Scientist: Which surface of the target does the binder cover?

Colleague: Mostly a set of strands bearing aromatic and aliphatic side chains, along with a neighbouring loop rich in charged residues. The target is a cytochrome c biogenesis protein from the FCB group of bacteria, possibly just one domain. All structures and binding effects here are computed, not measured.

Scientist: The target sequence is: MVFGAISFMQNNIAYVSAKAAEQTTRTVQVKGSWVKDMKTFYDPNTNTFHFYMMDDQKTILPVVLAGAKPNNFEIANDVVAKGRYEDGAFQASEVLTKCPSKYQSKTGPQASTQQASSSYN

The starting antibody Fv is: VH: QVQLVQSGAEVKKPGSSVKVSCKASGGLSSYNSLHWVRQAPGQGLEWMGIIILSFDVPYYNQRFKGRVTITADESTSTAYMELSSLRSEDTAVYYCARNDGDPEDYRGIDVWGQGTLVTVSS VL: DIVMTQTPLSLSVTPGQPASISCRSSQSVLFGGSPKFLHWYLQKPGQSPQLLIYEASNRFSGVPDRFSGSGSGTDFTLKISRVEAEDVGVYYCMQSLELPYTFGQGTKLEIK

The predicted pose of the binder on its target:
Amino acid sequence: MVFGAISFMQNNIAYVSAKAAEQTTRTVQVKGSWVKDMKTFYDPNTNTFHFYMMDDQKTILPVVLAGAKPNNFEIANDVVAKGRYEDGAFQASEVLTKCPSKYQSKTGPQASTQQASSSYN
Amino acid sequence: QVQLVQSGAEVKKPGSSVKVSCKASGGLSSYNSLHWVRQAPGQGLEWMGIIILSFDVPYYNQRFKGRVTITADESTSTAYMELSSLRSEDTAVYYCARNDGDPEDYRGIDVWGQGTLVTVSS
Amino acid sequence: DIVMTQTPLSLSVTPGQPASISCRSSQSVLFGGSPKFLHWYLQKPGQSPQLLIYEASNRFSGVPDRFSGSGSGTDFTLKISRVEAEDVGVYYCMQSLELPYTFGQGTKLEIK
Repeated sequence: MVFGAISFMQNNIAYVSAKAAEQTTRTVQVKGSWVKDMKTFYDPNTNTFHFYMMDDQKTILPVVLAGAKPNNFEIANDVVAKGRYEDGAFQASEVLTKCPSKYQSKTGPQASTQQASSSYN
Repeated sequence: QVQLVQSGAEVKKPGSSVKVSCKASGGLSSYNSLHWVRQAPGQGLEWMGIIILSFDVPYYNQRFKGRVTITADESTSTAYMELSSLRSEDTAVYYCARNDGDPEDYRGIDVWGQGTLVTVSS
Repeated sequence: DIVMTQTPLSLSVTPGQPASISCRSSQSVLFGGSPKFLHWYLQKPGQSPQLLIYEASNRFSGVPDRFSGSGSGTDFTLKISRVEAEDVGVYYCMQSLELPYTFGQGTKLEIK
């Protein structure tokens, strides 16, 4: 799937490629993998977690997450960042981690932030 | 301790290609990337590209216009940089380099190979 | 691409005197307000580059405390409080915020 989710239900946020995310100001979701080979850090002065992710098109996207490092971030197979591109980085309000047993992607006709919450259970 | 050992100096004719090797002592790992940086005689450092080993994905400086190919062979712990369609302006020392830390301890590039002189002359 | 501009390009310094090198980036290298993406390298004559200062102000292992780095945003400075003969070489700043990584032009330090 080159671009994100097909769903346009209320509060459903489309899945898009990293390149498409860079070209819009809308809130979108980007699925990919953490790039361990580039700087990852938490900034306590701004309460933000910073990392790079790579989507399935091999585009590297810098991500700034409001808040602390997500649970299970370092062992996750994949991540989904929800937010919008601004000021040279993807400003994420939420990052979901896909762990071996609990990760649920927001792929398909209807996805919601509630899928993201369930990955913490 | 990680060391990067590069192949020896080469003399090439314009229009040919060169392939420089870089062997990592202690092996390549999924957490390490290898960068290639060159330095023409009397000139500064120029970043050429990176191979992200965890995904086996290279990224190139567009200034080389597709003439660079960066690969890695984890079974031999060796990375390669091939530069094609050589010109006299490609005469330089070519370095492989890497970050030796974890992502949260990343300090930029902190381990460098000894360099490989490539001379392009007719 | 982020352009890194160093000044001066050449310094000649009497031993024991201070030296200062400026690096300016064409855009901020502060990813979320933090200077974690600006680094300084020293290339001594005939050697590969060596990391000197990382994340703007942190000395790498084995680097003497006469070296210090500072700066934020687009303006960064490397200072040597008392230059010694072993400090001869070319100093480079580099940004690691985005690909391609880019270096400054280099500042050659000589002893006069």

HC and LC mark its heavy and light chains, each numbered sequentially.

Take HC I52P + HC Y59N + LC G32N + LC K36N. HC Ile52 touches target Val35 and Asp37, and HC Tyr59 meets Met54, Lys58 and Ile60. LC Gly32 grazes the surface, while LC Lys36 lies against target Lys39 and Phe41. Is this beneficial, detrimental or neutral?

Colleague: Predicted to be strongly detrimental, with no reliable pose. Proline may distort the second HC loop and asparagine may cover less surface than tyrosine, but no single change can be blamed.

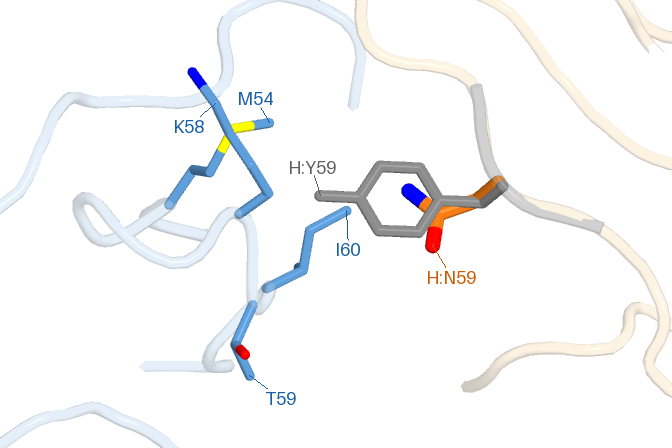
HC Y59N laid onto the reference pose near target Met54, Lys58 and Ile60, with the old side chain gray, the new one orange and target residues blue. Dashes in these pictures mark polar contacts in a single prediction; the discussion ignores those that don't recur across predictions.

Scientist: HC Phe55 rests on target Ser33, Trp34, Val35 and Met54. What's HC F55Y likely to do to binding?

Colleague: Likely diminish it greatly. The added hydroxyl may be hard to accommodate in this setting, though there is no trustworthy predicted pose to show why.

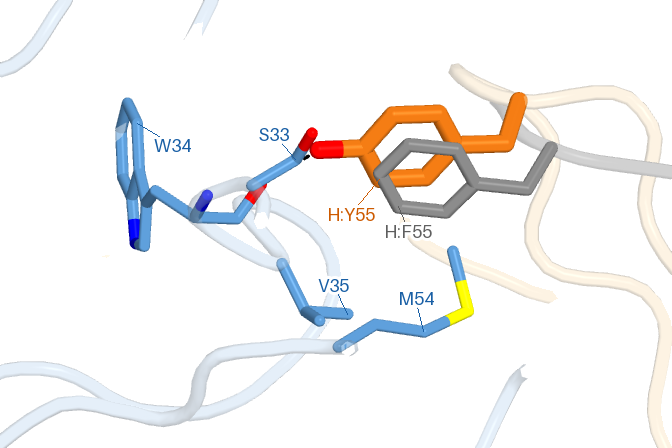
HC F55Y beside target Ser33, Trp34, Val35 and Met54.

Scientist: LC Phe37 contacts target Lys39, Phe41 and Tyr52. Sort LC F37L into a bin: stronger binder, weaker binder or no change.

Colleague: A stronger binder in the prediction, so this variant becomes the reference. Leucine only brushes Lys39 and Tyr52, but LC Phe31 gains target Phe51, and LC Ser34 trades Phe41 for a backbone hydrogen bond to His50. The smaller side chain may let the loop settle differently.

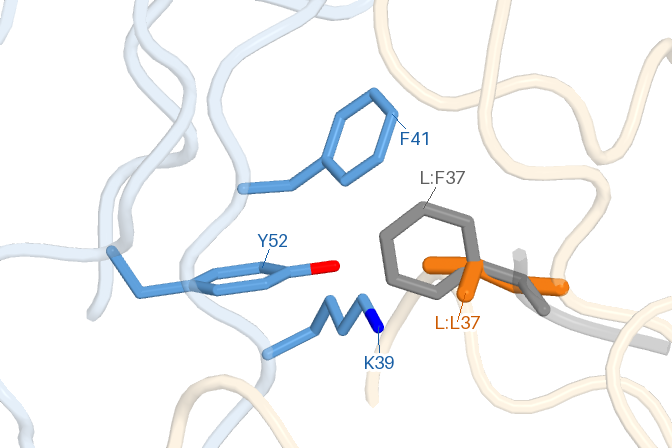
LC F37L beside target Lys39, Phe41 and Tyr52.

Scientist: Consider HC E104D + HC Y106G + LC F31W + LC S34G. HC Glu104 pairs with target Lys69, and HC Tyr106 touches Met38 and Lys39. LC Phe31 spans target His50 to Tyr52 and Pro62 to Val64, while LC Ser34 bonds to His50. Which label fits?

Colleague: Severely detrimental, as modelled, and no dependable pose emerges. Tryptophan might crowd its site and the glycines might loosen their loops, but these effects aren't separated.

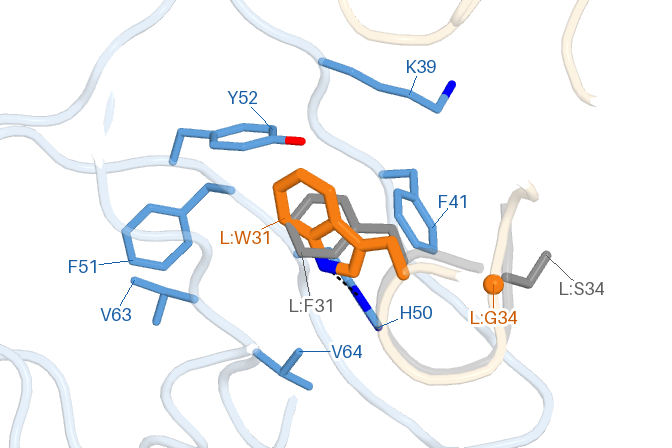
LC F31W + LC S34G near target Phe41, His50, Tyr52 and Val64.

Scientist: What is HC E104D alone likely to do? Besides its salt bridge to target Lys69, the glutamate touches Thr40 and sits near Glu74.

Colleague: It's expected to diminish binding. Aspartate loses Lys69 and Thr40 yet stays near the negative Glu74, and HC Ser33 loses target Asp37. The shorter side chain probably keeps the repulsion without reaching the attraction.

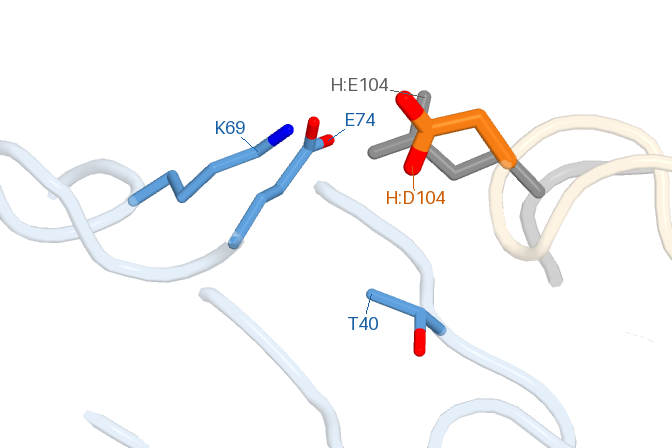
HC E104D with target Thr40, Lys69 and Glu74.

Scientist: Now HC Y31F + HC P103S + LC E55R + LC Y101L. HC Tyr31 touches target Lys36, and HC Pro103 meets Trp34, Lys36 and Thr40. LC Glu55 forms a salt bridge with target Lys39, while LC Tyr101 skims Met38. Stronger, weaker or no change?

Colleague: A much weaker predicted binder, which can't be placed with confidence. Arginine facing Lys39 would turn attraction into repulsion, a plausible cause that this combination doesn't isolate.

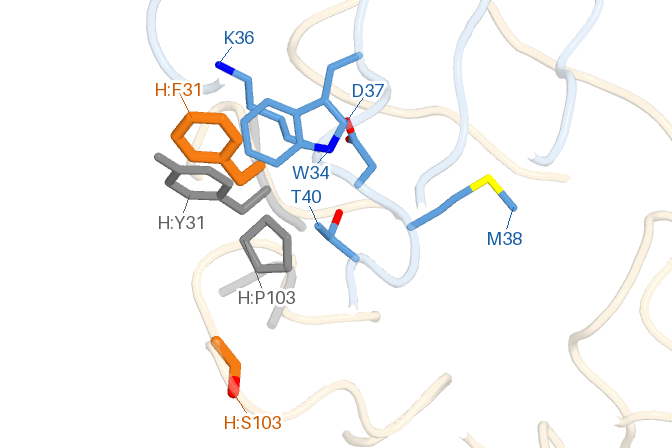
HC P103S + HC Y31F laid onto the reference pose near target Trp34, Lys36 and Thr40.

Scientist: Choose a label for HC S33E + HC F55W + HC Y59W + LC S34W. The HC serine hydrogen-bonds to target Asp37 and the LC serine to His50, while both aromatic residues lean on target Met54.

Colleague: Highly detrimental by computation, leaving the pose uncertain. Glutamate could repel Asp37, and the tryptophans may be too bulky.

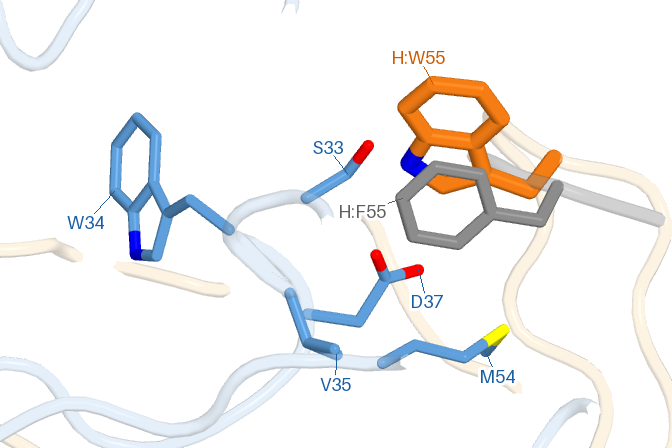
HC F55W laid onto the reference pose near target Ser33, Trp34, Val35 and Met54.

Scientist: What should HC S54N + HC F55N + LC F31Y + LC G32S do to binding? HC Ser54 hydrogen-bonds to target Asp37, HC Phe55 covers the Trp34 patch, LC Phe31 covers the Tyr52 patch, and LC Gly32 grazes His50 and Val64.

Colleague: It's predicted to diminish it sharply, and the pose shifts. HC Asn54 touches target Lys36 instead, and HC Asn55 hardly reaches the surface. LC Tyr31 bonds to target His50 but loses Phe51, Tyr52 and Val63, while LC Ser32 has no stable partner. Disturbing both aromatic patches may account for the decline.

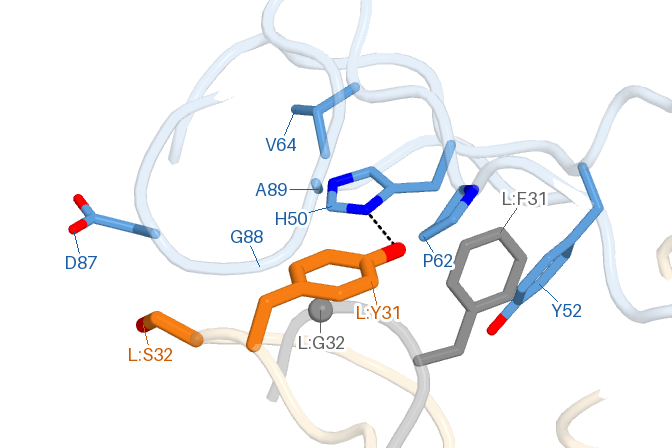
LC F31Y + LC G32S, with the old binder laid onto the new pose, near target His50, Tyr52, Pro62 and Val64.

Scientist: Which bin takes HC Y31K + HC S33K + HC V57Y + LC G32F? HC Tyr31 and HC Ser33 meet target Lys36 and Asp37 respectively, HC Val57 touches Met54 and Lys58, and LC Gly32 lies just beside His50 and Val64.

Colleague: Far weaker is the prediction, with no settled pose. A lysine beside target Lys36 may be repelled, and the new rings may lack room.

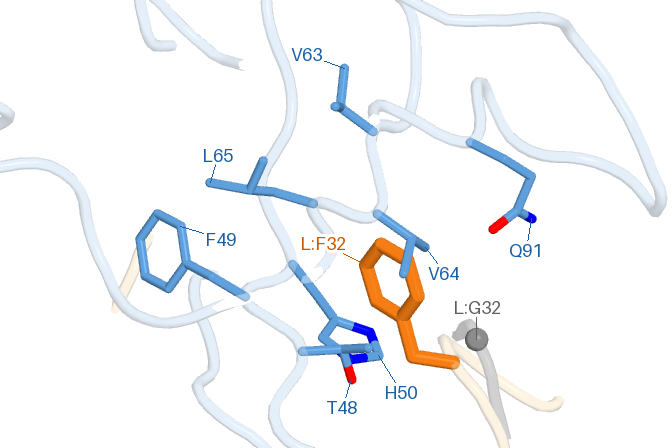
LC G32F laid onto the reference pose near target Thr48, His50 and Val64.

Scientist: How would you label HC F55Y now that the reference carries LC F37L? The phenylalanine still contacts target Ser33, Trp34, Val35 and Met54.

Colleague: Predicted detrimental. Tyrosine gains a hydrogen bond to the Trp34 backbone but leaves Val35, and HC Tyr59 loses target Met54 and Lys58. Here the new bond apparently doesn't repay those losses.

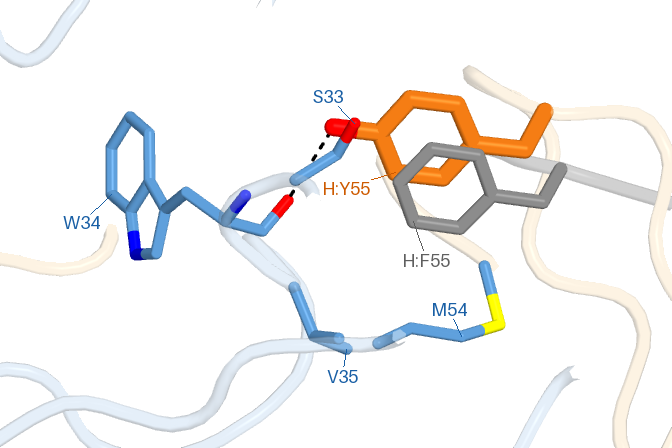
HC F55Y among target Ser33, Trp34, Val35 and Met54.

Scientist: HC Ser54 hydrogen-bonds to target Asp37. What's HC S54K likely to do to binding?

Colleague: Likely diminish it severely, and the prediction offers no firm pose. Although lysine could pair with Asp37, it may be too long for this spot or be repelled by the adjacent target Lys36.

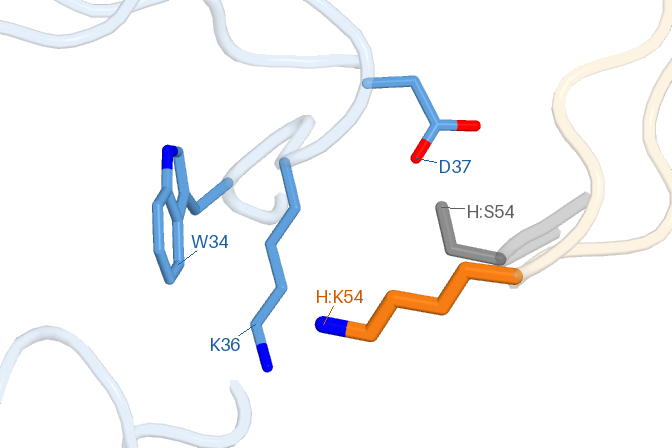
HC S54K near target Trp34, Lys36 and Asp37.

Scientist: Sort HC F55Y + LC P35L into a bin. HC Phe55 still covers the target's Trp34 patch, and LC Pro35 rests against target Lys39 and Phe41.

Colleague: A stronger binder, as modelled, and both changes enter the reference. Tyrosine again bonds to Trp34, but HC Tyr59 now keeps target Lys58. Leucine retains proline's partners, while LC Phe31 and LC Ser34 gain Phe41. Since HC F55Y alone fares worse, LC P35L makes the difference, perhaps by letting its loop fit around Phe41. Whether it helps without the tyrosine is unknown.

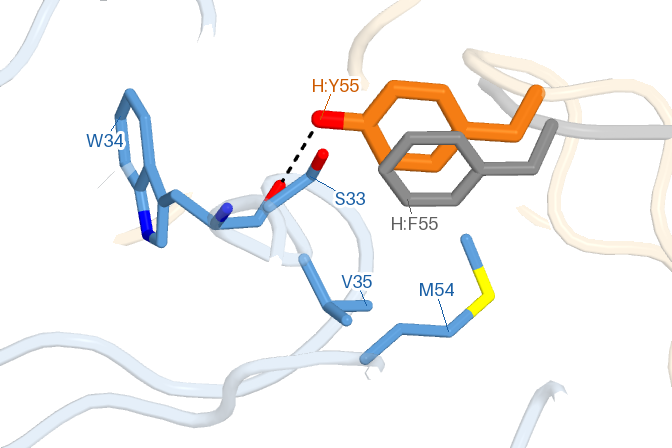
HC F55Y next to target Ser33, Trp34, Val35 and Met54.

Scientist: Choose a label for HC S33H + HC Y59S + HC P103I + LC L99F. HC Ser33 touches target Asp37, and HC Tyr59 meets Lys58 and Ile60. HC Pro103 contacts target Trp34, Lys36 and Thr40, while LC Leu99 skims Ile60.

Colleague: Strongly detrimental in the prediction, without a convincing pose. Losing tyrosine's ring or proline's rigidity could matter, but this variant can't tell the causes apart.

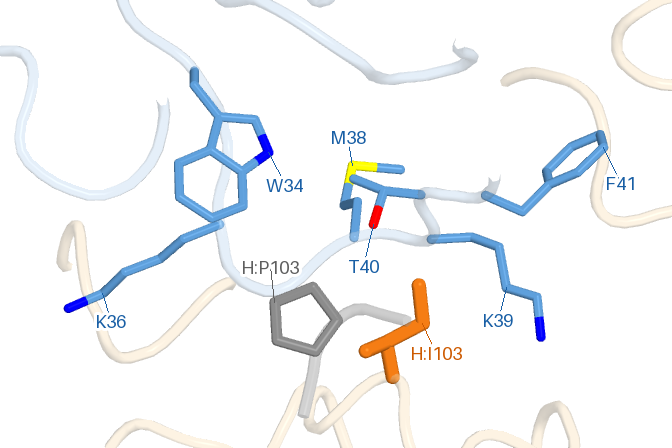
HC P103I near target Trp34, Lys36 and Thr40.

Scientist: What's HC I52L + HC Y106D + LC K36S + LC L97F likely to do? HC Ile52 sits on target Val35 and Asp37, and HC Tyr106 on Met38 and Lys39. LC Lys36 now has no lasting contact, and LC Leu97 bonds through its backbone to target Tyr52.

Colleague: It's expected to enhance binding, and all four changes join the reference. HC Leu52 keeps the same partners, HC Asp106 holds target Lys39 but not Met38, and LC Ser36 stays unengaged. LC Phe97 keeps the backbone bond and adds target Pro62. That extra packing, or a more negative environment around Lys39, may help, though neither is isolated.

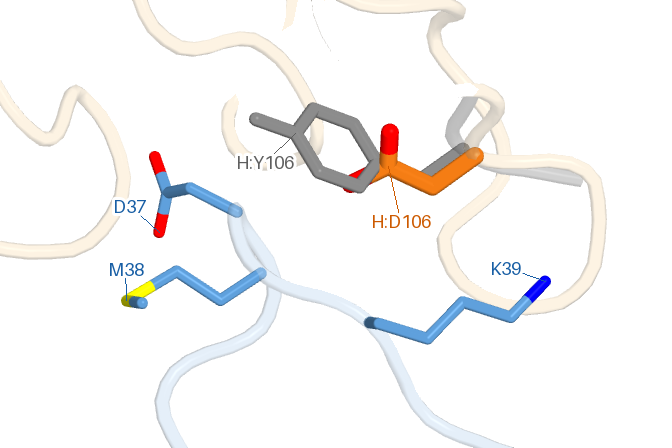
HC Y106D beside target Asp37, Met38 and Lys39.

Scientist: LC Leu35 lies against target Phe41. Is LC L35G stronger, weaker or no change?

Colleague: A far weaker predicted binder. Glycine makes no consistent contact, and across the interface HC Tyr55 loses its packing against target Ser33 and Trp34. Removing the side chain probably uncovers Phe41 and leaves the loop too flexible.

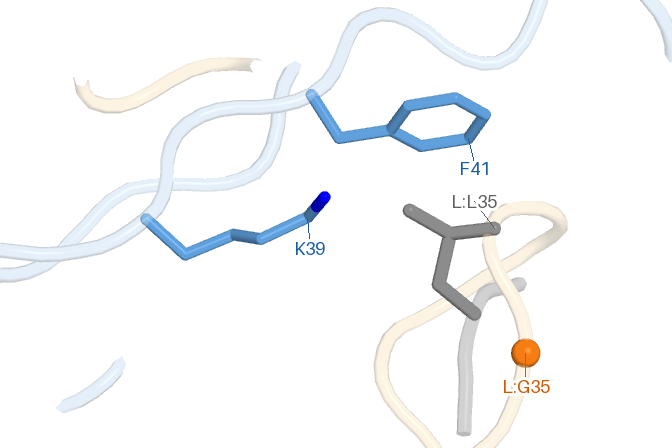
LC L35G beside target Lys39 and Phe41.

Scientist: Which design is best overall?

Colleague: The one carrying HC I52L + HC F55Y + HC Y106D + LC P35L + LC K36S + LC F37L + LC L97F. Its predicted binding is far better than the start's, with a confidently modelled interface.

Its sequence is: VH: QVQLVQSGAEVKKPGSSVKVSCKASGGLSSYNSLHWVRQAPGQGLEWMGIILLSYDVPYYNQRFKGRVTITADESTSTAYMELSSLRSEDTAVYYCARNDGDPEDDRGIDVWGQGTLVTVSS VL: DIVMTQTPLSLSVTPGQPASISCRSSQSVLFGGSLSLLHWYLQKPGQSPQLLIYEASNRFSGVPDRFSGSGSGTDFTLKISRVEAEDVGVYYCMQSFELPYTFGQGTKLEIK

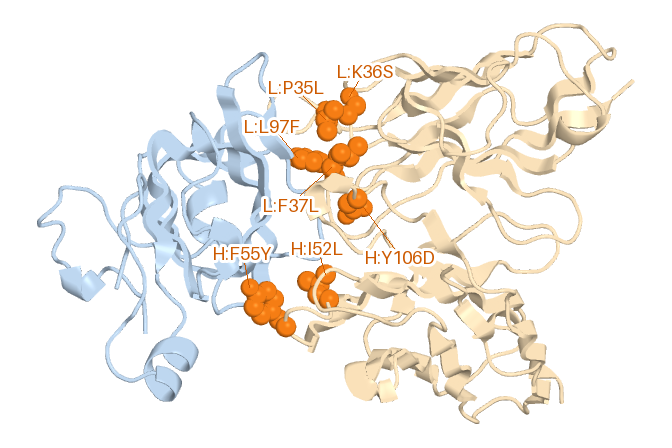
The final complex, with the target pale blue, the binder pale orange and side chains that differ from the start as orange spheres.

Scientist: So what does this target want from a binder?

Colleague: The predictions favor aromatic cover on two patches. LC Phe31 spans the target strands around Tyr52 and Pro62, with LC Phe97 alongside and LC Leu35 on target Phe41. At LC 37, leucine does better than phenylalanine. The other patch, around target Trp34 and Met54, takes a ring at HC 55, where tyrosine is favored only together with LC Leu35. HC Pro103 also touches Trp34, and HC Tyr59 covers nearby Lys58 and Ile60.

The charged residues suit well-fitted polar partners: a small HC Ser54 for target Asp37, LC Glu55 and HC Asp106 around target Lys39, and the full reach of HC Glu104 for target Lys69. The predictions argue against lysine at HC 54, aspartate at HC 104 and glycine at LC 35. Less certainly, because those changes come in groups, they also disfavor replacing LC Phe31, reversing the charge at LC 55, or putting bulky residues at HC 33, LC 32 and LC 34.